# A nanobody against an immunity protein 30 domain-containing protein

An aspartate on one of the target's helices sits among leucines and tyrosines, where it hydrogen-bonds to the backbone of the starting nanobody's CDR3 loop. The target is an immunity protein 30 domain-containing protein from Eubacteriales, possibly a single domain of it. All structures and binding outcomes here are computational estimates, and none has been measured.

Target sequence: MTNFKELKNKIKHGDFQFVYDELKKSDFEYTLENIEKEFSSVDNRDMFCYLLYVVSNENTPKHTILLCDYLMYSGTFFYNRETVIKYLLDNCLVKSGNDITLIEWILSMYEYNPDSPYNEKEIANFNCIYDSLK

Starting nanobody: QVQLQESGGGLVQAGGSLRLSCAASRSVSIFSALNWYRQPPGMQRELVATITRRGSTDYADSVKGRFTISRDRARNTVYLQMNSLKPEDTGVYYCNAELKPLFGPDALNYWGQGTQVTVSS

Predicted starting complex, target first:
């Protein structure tokens, strides 16, 4: 069982590699289910730095989703976040060969928030790609 | 917009079985959770079964061991298999989809129109 109290303290003190290594031992999907619940008390600046560290260490669709979801929905306002989010997602789509998990998240983001960084034509294209992969 | 359509309800004798279906207009994979609720006559709507994006399931105590929630990602459909039905299972059954970001506290909820299940003694 993961000791989230210890991990939050490590994030506060900048021990990001420790936290990354401990969470990597755990099922990553388990971490996604608990990330908001367990880390909600972490200072937003520390959390952003940790998530950036994670993407820098392992630039996978799941890690990219984690950072982009944080930028979009954490309650911390970044007026130009859509540009960064689009850049991160577009690069990850190319690197991952249109990973199905990433496309699913993009489609869910668009459905949830009409201020998506993608327009209707881009979303229609993602739906077409998604249908071909199912 | 997300649309959910339930089917499979009807009249059944106690001890019998029914399978409810819920067709979604979007991939069922984009939702954080898919749920079945029911509203017994004159009562509040209650959660019956949940399946999360990862496939973890949970059930109300009153239906454990008798009901099974499942999904077919290819058909964008959620199912509720109801076995050993009892008169107290009578009610309107609703399909529900939750859409929640990882870092946001608020979920959007989408509801079907409901399908009537009547269990006679």
């Amino acid at each position: 069982m993961t000791n989230f109290k210890e991990l939050k303290n490590k994030i506060k003190h900048g021990d990001f590699q420790f936290v990354y290594d401990e969470l990597k031992k755990s099922d990553f999907e388990y971490t996604l289910e608990n990330i908001e619940k367990e880390f909600s008390s972490v200072d937003n600046r520390d959390m952003f730095c940790y998530l950036l560290y994670v993407v820098s260490n392992e630039n996978t669709p799941k890690h990219t989703i984690l950072l982009c979801d944080y930028l979009m929905y954490s309650g911390t306002f970044f007026y130009n976040r859509e540009t960064v989010i689009k850049y991160l997602l577009d690069n990850c789509l190319v690197k991952s060969g249109n990973d199905i998990t990433l496309i699913e998240w993009i489609l869910s983001m668009y459905e949830y928030n009409p201020d998506s960084p993608y327009n209707e034509k881009e979303i229609a294209n993602f739906n077409c790609i998604y249908d071909s992969l199912k | 917009q997300v649309q959910l359509q339930e089917s499979g309800g009807g009249l059944v004798q106690a001890g019998g079985s029914l399978r409810l279906s819920c067709a979604a207009s979007r991939s069922v994979s984009i939702f954080s959770a898919l749920n079945w609720y029911r509203q017994p006559p004159g009562m509040q709507r209650e959660l019956v079964a949940t399946i999360t994006r990862r496939g973890s399931t949970d059930y109300a105590d009153s239906v454990k061991g008798r009901f099974t929630i499942s999904r077919d990602r290819a058909r964008n459909t959620v199912y509720l298999q109801m076995n050993s039905l009892k008169p107290e299972d009578t009610g309107v059954y609703y399909c529900n989809a939750e859409l929640k970001p990882l870092f946001g506290p608020d979920a959007l909820n989408y509801w079907g129109q409901g399908t009537q299940v009547t269990v006679s003694s």

Residues are numbered sequentially along each chain, without an antibody numbering scheme. The aspartate is target Asp69. Each candidate is made from and compared with the reference, the best design up to that point.

## Candidate 1: p.Pro101Asn

Binder Pro101, in CDR3, rests against target Tyr73 and Tyr112. What is modeled here is p.Pro101Asn, and it appears to impair binding severely.

No reliable pose emerges. A polar amide is probably a poor replacement for a nonpolar ring beside these tyrosines. The reference keeps proline.

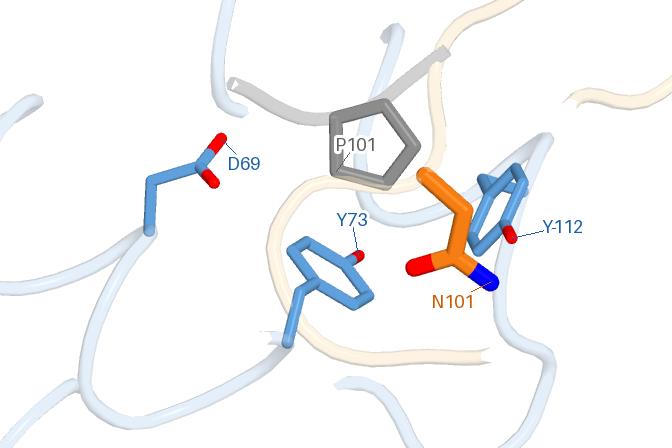
The site of p.Pro101Asn, overlaid on the earlier pose near target Asp69, Tyr73 and Tyr112, with the old side chain gray, the new one orange and target residues blue. In every panel, a dashed line is a polar contact in that particular model; some don't hold up in repeat predictions, and the text doesn't count them.

## Candidate 2: p.Leu102Gln + p.Asp106Gln

In CDR3, Leu102 touches target Leu32 and Asp69, bonding to the latter through its backbone, while the Asp106 backbone bonds to target Tyr112. In summary, predicted binding with p.Leu102Gln + p.Asp106Gln moves sharply downward.

The complex cannot be placed with confidence. Glutamine may be too polar beside Leu32, but the two effects cannot be separated. Neither substitution is kept.

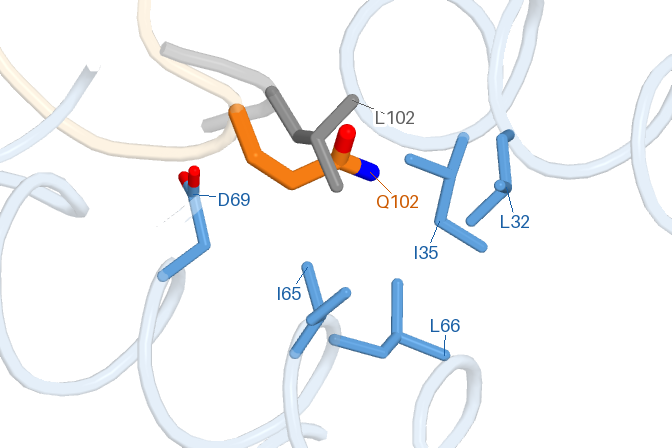
The p.Leu102Gln substitution, overlaid on the earlier pose near target Leu32, Leu66 and Asp69.

## Candidate 3: p.Ile30Pro

Ile30, in CDR1, lies against target Ser108 and Glu111. The model suggests that p.Ile30Pro leaves affinity lower than before.

The pose is uncertain. Proline has less reach and restricts the backbone, so it may pull CDR1 away from this helix. Isoleucine stays.

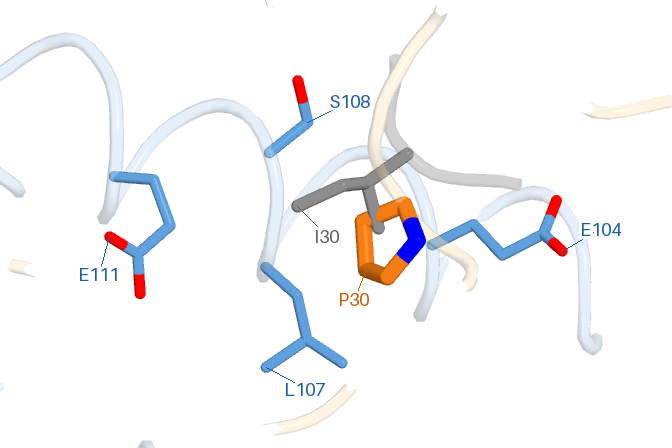
The p.Ile30Pro substitution beside target Glu104, Leu107, Ser108 and Glu111.

## Candidate 4: p.Gly104Ala + p.Pro105His

In CDR3, Gly104 only grazes target Tyr73, and Pro105 has no consistent partner. For p.Gly104Ala + p.Pro105His, the predicted binding verdict is favorable.

Ala104 meets target Tyr73 and Tyr112, His105 hydrogen-bonds to target Glu36, and binder Phe103 now reaches Tyr73 too. The methyl group may fill a small gap while histidine supplies a polar partner, though neither can be credited alone. This candidate becomes the reference.

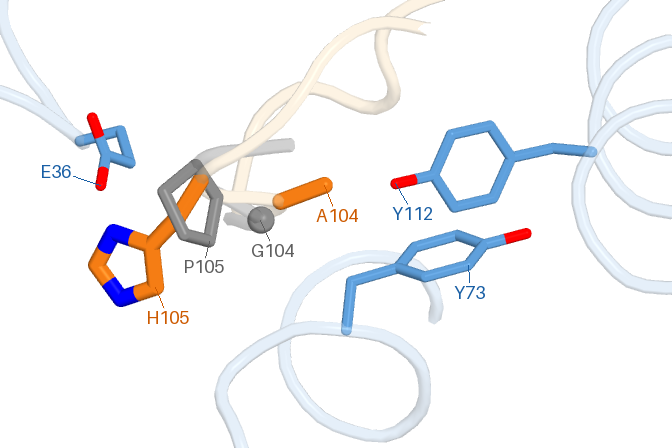
The p.Gly104Ala + p.Pro105His pair with target Glu36, Tyr73 and Tyr112.

## Candidate 5: p.Leu102Ile

Binder Leu102 still contacts target Leu32 and Asp69. For predicted binding, p.Leu102Ile is essentially inconsequential.

Isoleucine preserves those contacts, including the backbone bond to Asp69, and adds target Leu66. This greasy patch seems to accept either isomer. The reference retains leucine.

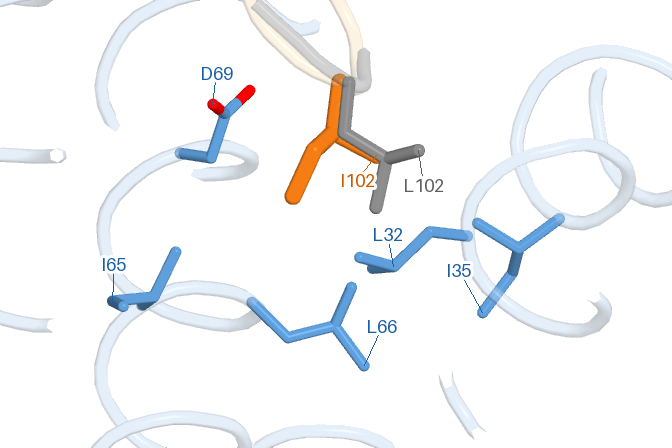
The p.Leu102Ile substitution among target Leu32, Ile35, Ile65, Leu66 and Asp69.

## Candidate 6: p.Arg54Trp + p.Leu102Ile

Arg54, in CDR2, forms salt bridges with target Asp27 and Glu33 in the starting design, but in the current reference it merely brushes Glu29. Leu102 sits by target Leu32 and Asp69. Modeled together, p.Arg54Trp + p.Leu102Ile appear to enhance binding.

Trp54 settles against target Phe28, Leu32 and Lys62, and Ile102 again adds Leu66. Binder Arg53 gains a hydrogen bond to target Ser108 and framework Arg73 reaches target Lys134, while binder Ser29 loses a bond to Tyr130. Because p.Leu102Ile alone is neutral, the gain probably comes from tryptophan covering nonpolar surface. Both substitutions enter the reference.

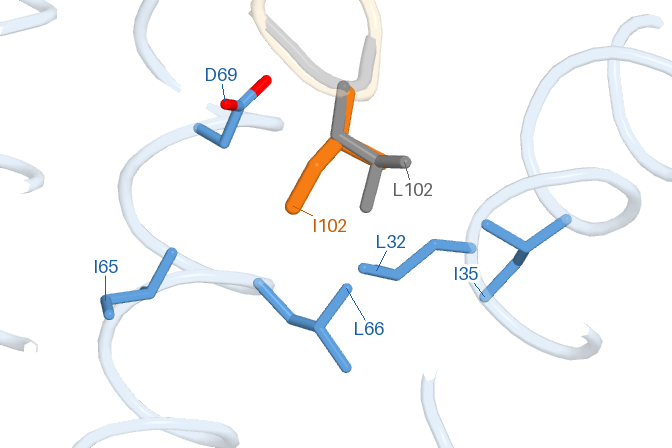
The p.Leu102Ile half of the pair, near target Leu32, Leu66 and Asp69.

## Candidate 7: p.Ala104Leu

Binder Ala104 nestles against target Tyr73 and Tyr112. In summary, p.Ala104Leu sends predicted binding steeply downward.

No dependable pose is found. A space that accommodates glycine or alanine is probably too tight for leucine. Alanine remains.

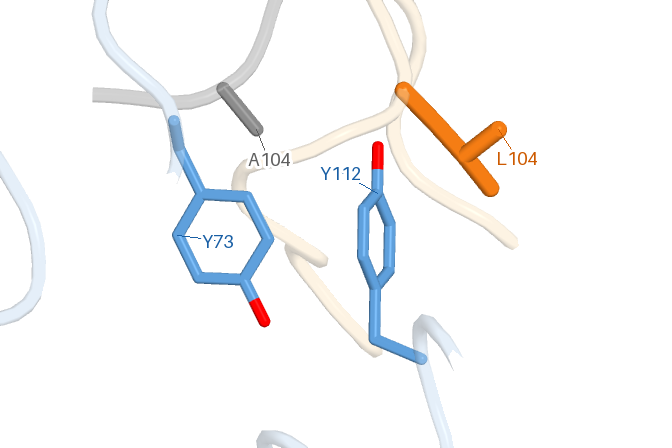
The p.Ala104Leu substitution, overlaid on the earlier pose beside target Tyr73 and Tyr112.

## Candidate 8: p.Ser29Tyr

Ser29, in CDR1, touches target Glu104. The model suggests that p.Ser29Tyr leaves affinity much higher than before.

Tyr29 has the same partner, so the contacts do not explain the size of the gain. Its ring may cover the glutamate's aliphatic stem more fully. This candidate is the new reference.

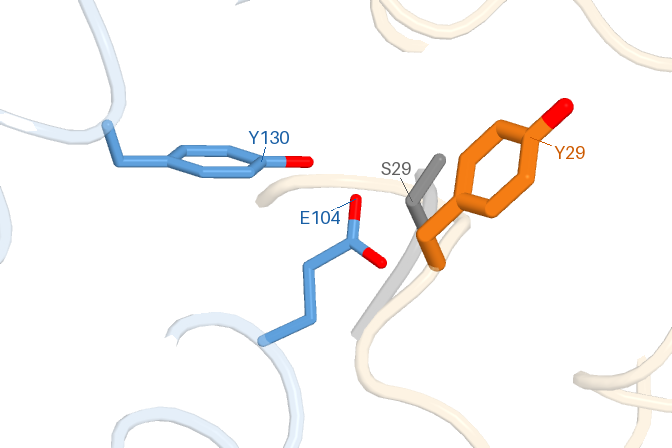
The p.Ser29Tyr substitution with target Glu104 and Tyr130.

## Candidate 9: p.Ser27Ala + p.Arg53Ser

Ser27, in CDR1, touches and hydrogen-bonds to target Tyr130. Arg53, in CDR2, lies along target Trp105 and bonds to Ser108 and the Thr101 backbone. For p.Ser27Ala + p.Arg53Ser, the predicted verdict is strongly unfavorable.

Ala27 still touches Tyr130 but lacks a hydroxyl for the bond, and Ser53 holds no lasting contact, presumably being too short. Either loss could account for the drop. The reference is unchanged.

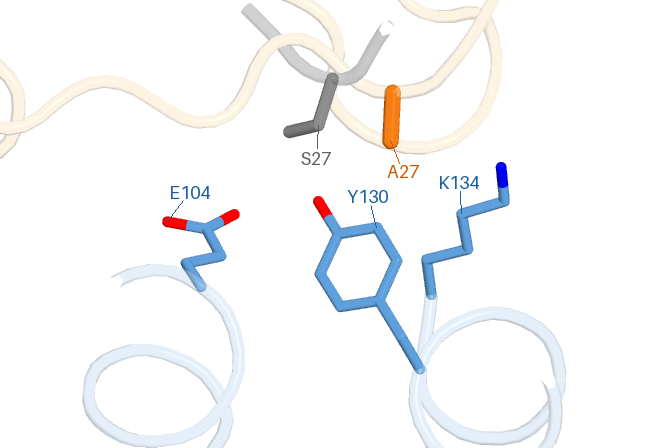
The p.Ser27Ala substitution near target Glu104, Tyr130 and Lys134.

## Candidate 10: p.Arg26His + p.Tyr110Ile

Arg26, in CDR1, forms a salt bridge with target Glu111, which Tyr110 of CDR3 only skims. For predicted binding, p.Arg26His + p.Tyr110Ile is very harmful.

His26 hardly reaches Glu111, and Ile110 has no stable partner. Binder Thr52, Trp54 and Ala104 also lose their respective contacts with target Glu29, Lys62 and Tyr112. Histidine is shorter and mostly uncharged, so the broken salt bridge is a plausible cause, although Ile110 may contribute. Both are set aside.

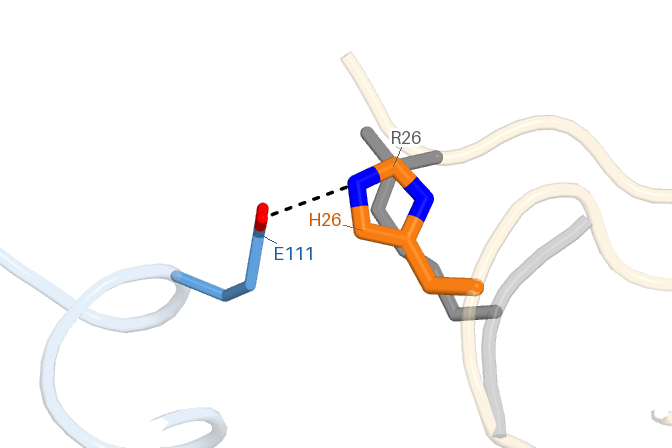
The p.Arg26His substitution facing target Glu111.

## Candidate 11: p.Tyr29Trp

Binder Tyr29 leans on target Glu104. What is modeled next is p.Tyr29Trp, which appears to weaken binding greatly.

Trp29 keeps Glu104 and adds target Trp105, but binder Thr52 loses its bond to target Glu29, and Ile102 loses Leu32. The larger ring may nudge the other loops out of place, suggesting a size limit here. Tyrosine stays.

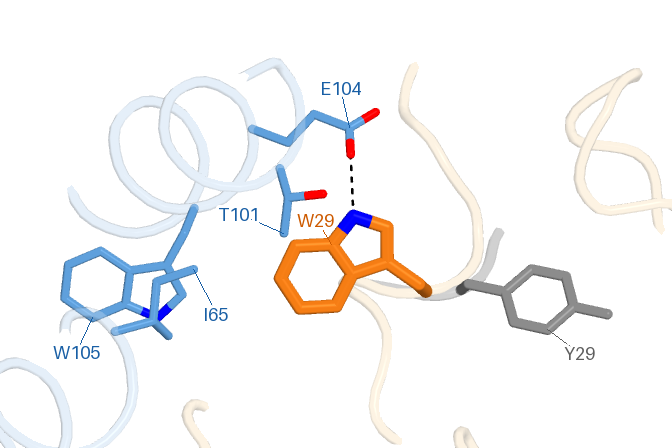
The p.Tyr29Trp substitution near target Thr101, Glu104 and Trp105, with the old binder overlaid on the new pose.

## Candidate 12: p.Pro101Phe

Binder Pro101 still sits against target Tyr73 and Tyr112. In summary, p.Pro101Phe moves predicted binding in no clear direction.

Phe101 keeps both tyrosines and adds target Asp69, Trp105, Ser108 and Met109. Meanwhile binder Ile102 loses Leu66, Phe103 loses Met47 and Ala104 loses Tyr112, so gains and losses may cancel. Given the asparagine result, nonpolar character seems to matter more than proline's rigidity. The reference keeps proline.

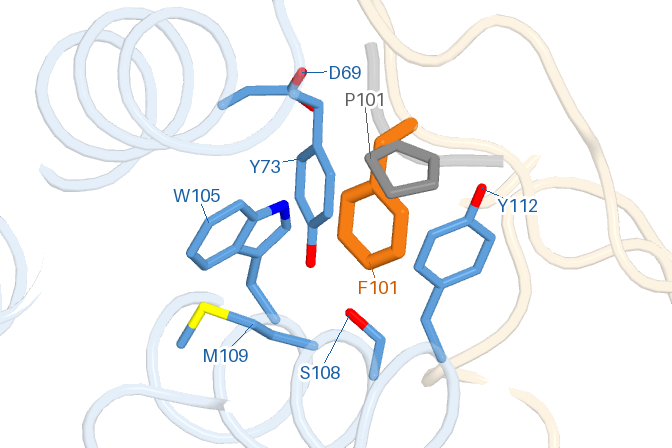
The p.Pro101Phe substitution among target Asp69, Tyr73, Trp105, Ser108, Met109 and Tyr112.

## Candidate 13: p.Thr52Ile + p.Leu99Phe

Thr52, in CDR2, hydrogen-bonds to target Glu29, and Leu99, in CDR3, contacts target Ser108, Glu111 and Tyr112. The model suggests that p.Thr52Ile + p.Leu99Phe leaves affinity far lower than before.

Ile52 has no persistent contact, and Phe99 loses Tyr112. Binder Val2 and Ile30 both lose Glu111, although Ile30 gains a backbone bond to Ser108. The missing hydroxyl, an ill-fitting ring or both may be responsible. Neither substitution is carried forward.

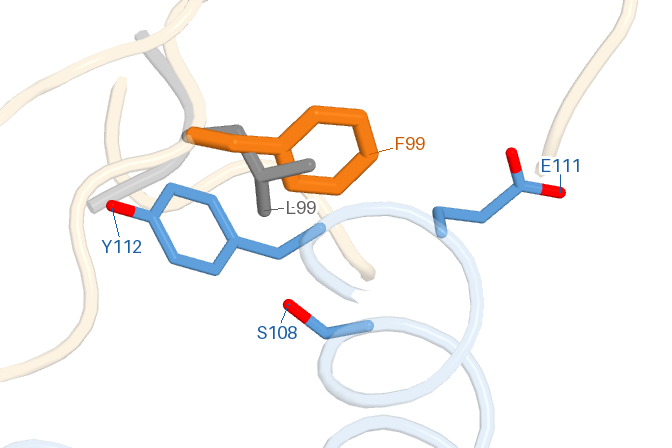
The p.Leu99Phe substitution beside target Ser108, Glu111 and Tyr112.

## Candidate 14: p.Thr52Lys + p.Gly55His

Binder Thr52 bonds to target Glu29, which nearby Gly55 touches only faintly. For p.Thr52Lys + p.Gly55His, the predicted verdict is neutral.

Lys52 forms a salt bridge with target Glu33, His55 finds no regular partner, and binder Arg26 adds packing against Glu111. One polar link to this acidic helix may simply replace another. The reference stands.

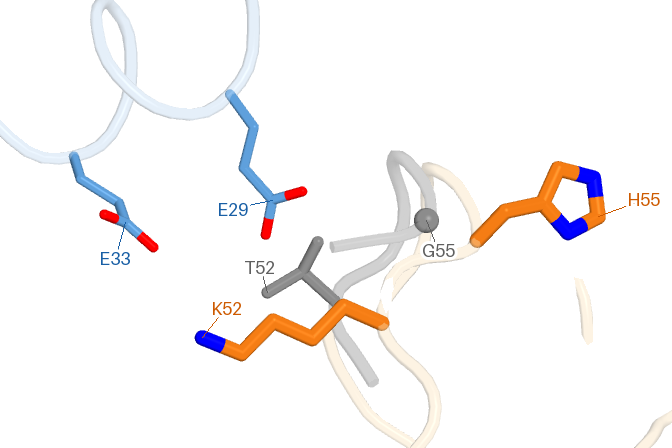
The p.Thr52Lys + p.Gly55His pair with target Glu29 and Glu33.

## Candidate 15: p.Phe103Ile

Phe103, in CDR3, is surrounded by target Glu36, Met47, Leu66, Asp69, Tyr70, Tyr73 and Ser74, and its backbone bonds to Asp69. For predicted binding, p.Phe103Ile is highly detrimental.

The pose shifts, leaving Ile103 against target Pro114. Binder Ile30, Trp54 and Lys100 make new contacts with target Ser108, Ile65 and Tyr73, respectively, while Val2 loses Glu111, Ile30 loses Glu104 and Pro101 loses Tyr73. The pocket probably needs a flat ring that isoleucine cannot imitate. Phenylalanine stays.

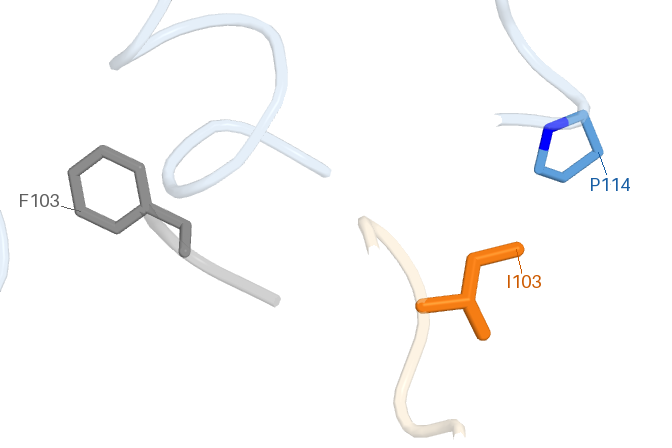
The p.Phe103Ile substitution near target Pro114, with the old binder overlaid on the new pose.

## Candidate 16: p.Phe103Tyr + p.Leu108Asn

Binder Phe103 fills that same pocket, and Leu108, in CDR3, rests on target Tyr112. Modeled together, p.Phe103Tyr + p.Leu108Asn appear to impair binding severely.

No trustworthy pose results. The pocket may lack room for a hydroxyl, or asparagine may be too polar against Tyr112; the pairing leaves this open. Neither is adopted.

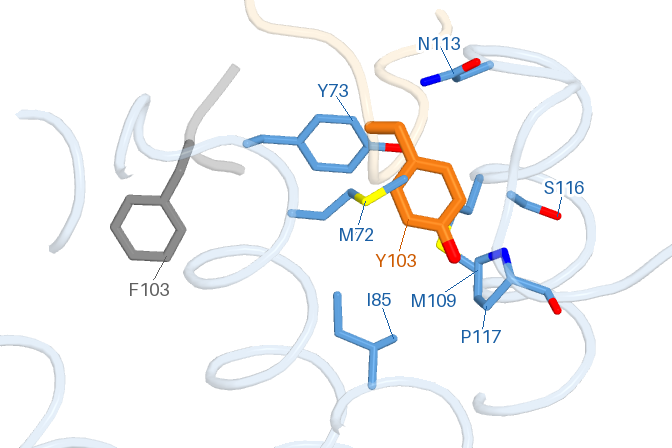
The p.Phe103Tyr substitution, overlaid on the earlier pose, with target Met72, Tyr73, Ile85, Met109 and Pro117 among the residues drawn.

## The final design

The best design is candidate 8, carrying p.Ser29Tyr + p.Arg54Trp + p.Leu102Ile + p.Gly104Ala + p.Pro105His. It is predicted to bind far better than the start, with a confidently modeled interface. The bond from His105 to target Glu36 does not persist in this complex.

Final sequence: QVQLQESGGGLVQAGGSLRLSCAASRSVYIFSALNWYRQPPGMQRELVATITRWGSTDYADSVKGRFTISRDRARNTVYLQMNSLKPEDTGVYYCNAELKPIFAHDALNYWGQGTQVTVSS

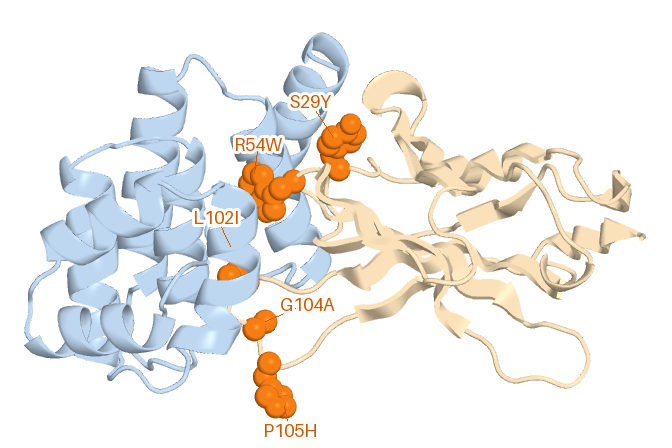
The whole final complex, with the target pale blue, the binder pale orange and the side chains that differ from the start as orange spheres.

## What this target wants from a binder

The predictions favor a nonpolar CDR3 whose backbone bonds to target Asp69 at binder positions 102 and 103. Phenylalanine suits the pocket at 103, flanked by proline or phenylalanine at 101, leucine or isoleucine at 102, and a residue as small as alanine at 104. Leu99 and Leu108 cover target Tyr112, though they are changed only in pairs.

In the other loops, the predictions favor tyrosine at 29 against target Glu104, isoleucine at 30 and tryptophan at 54 beside target Leu32. Paired substitutions give more tentative support to keeping the binder's polar links: Arg26 to target Glu111, Ser27 to Tyr130, Arg53 to Thr101 and Ser108, and threonine or lysine at 52 to Glu29 or Glu33.

They disfavor polar amides along the nonpolar face of CDR3, proline at 30, isoleucine at 103, and excess bulk such as leucine at 104 or tryptophan at 29. A side chain that gains contacts while its neighbors lose theirs brings no predicted benefit here.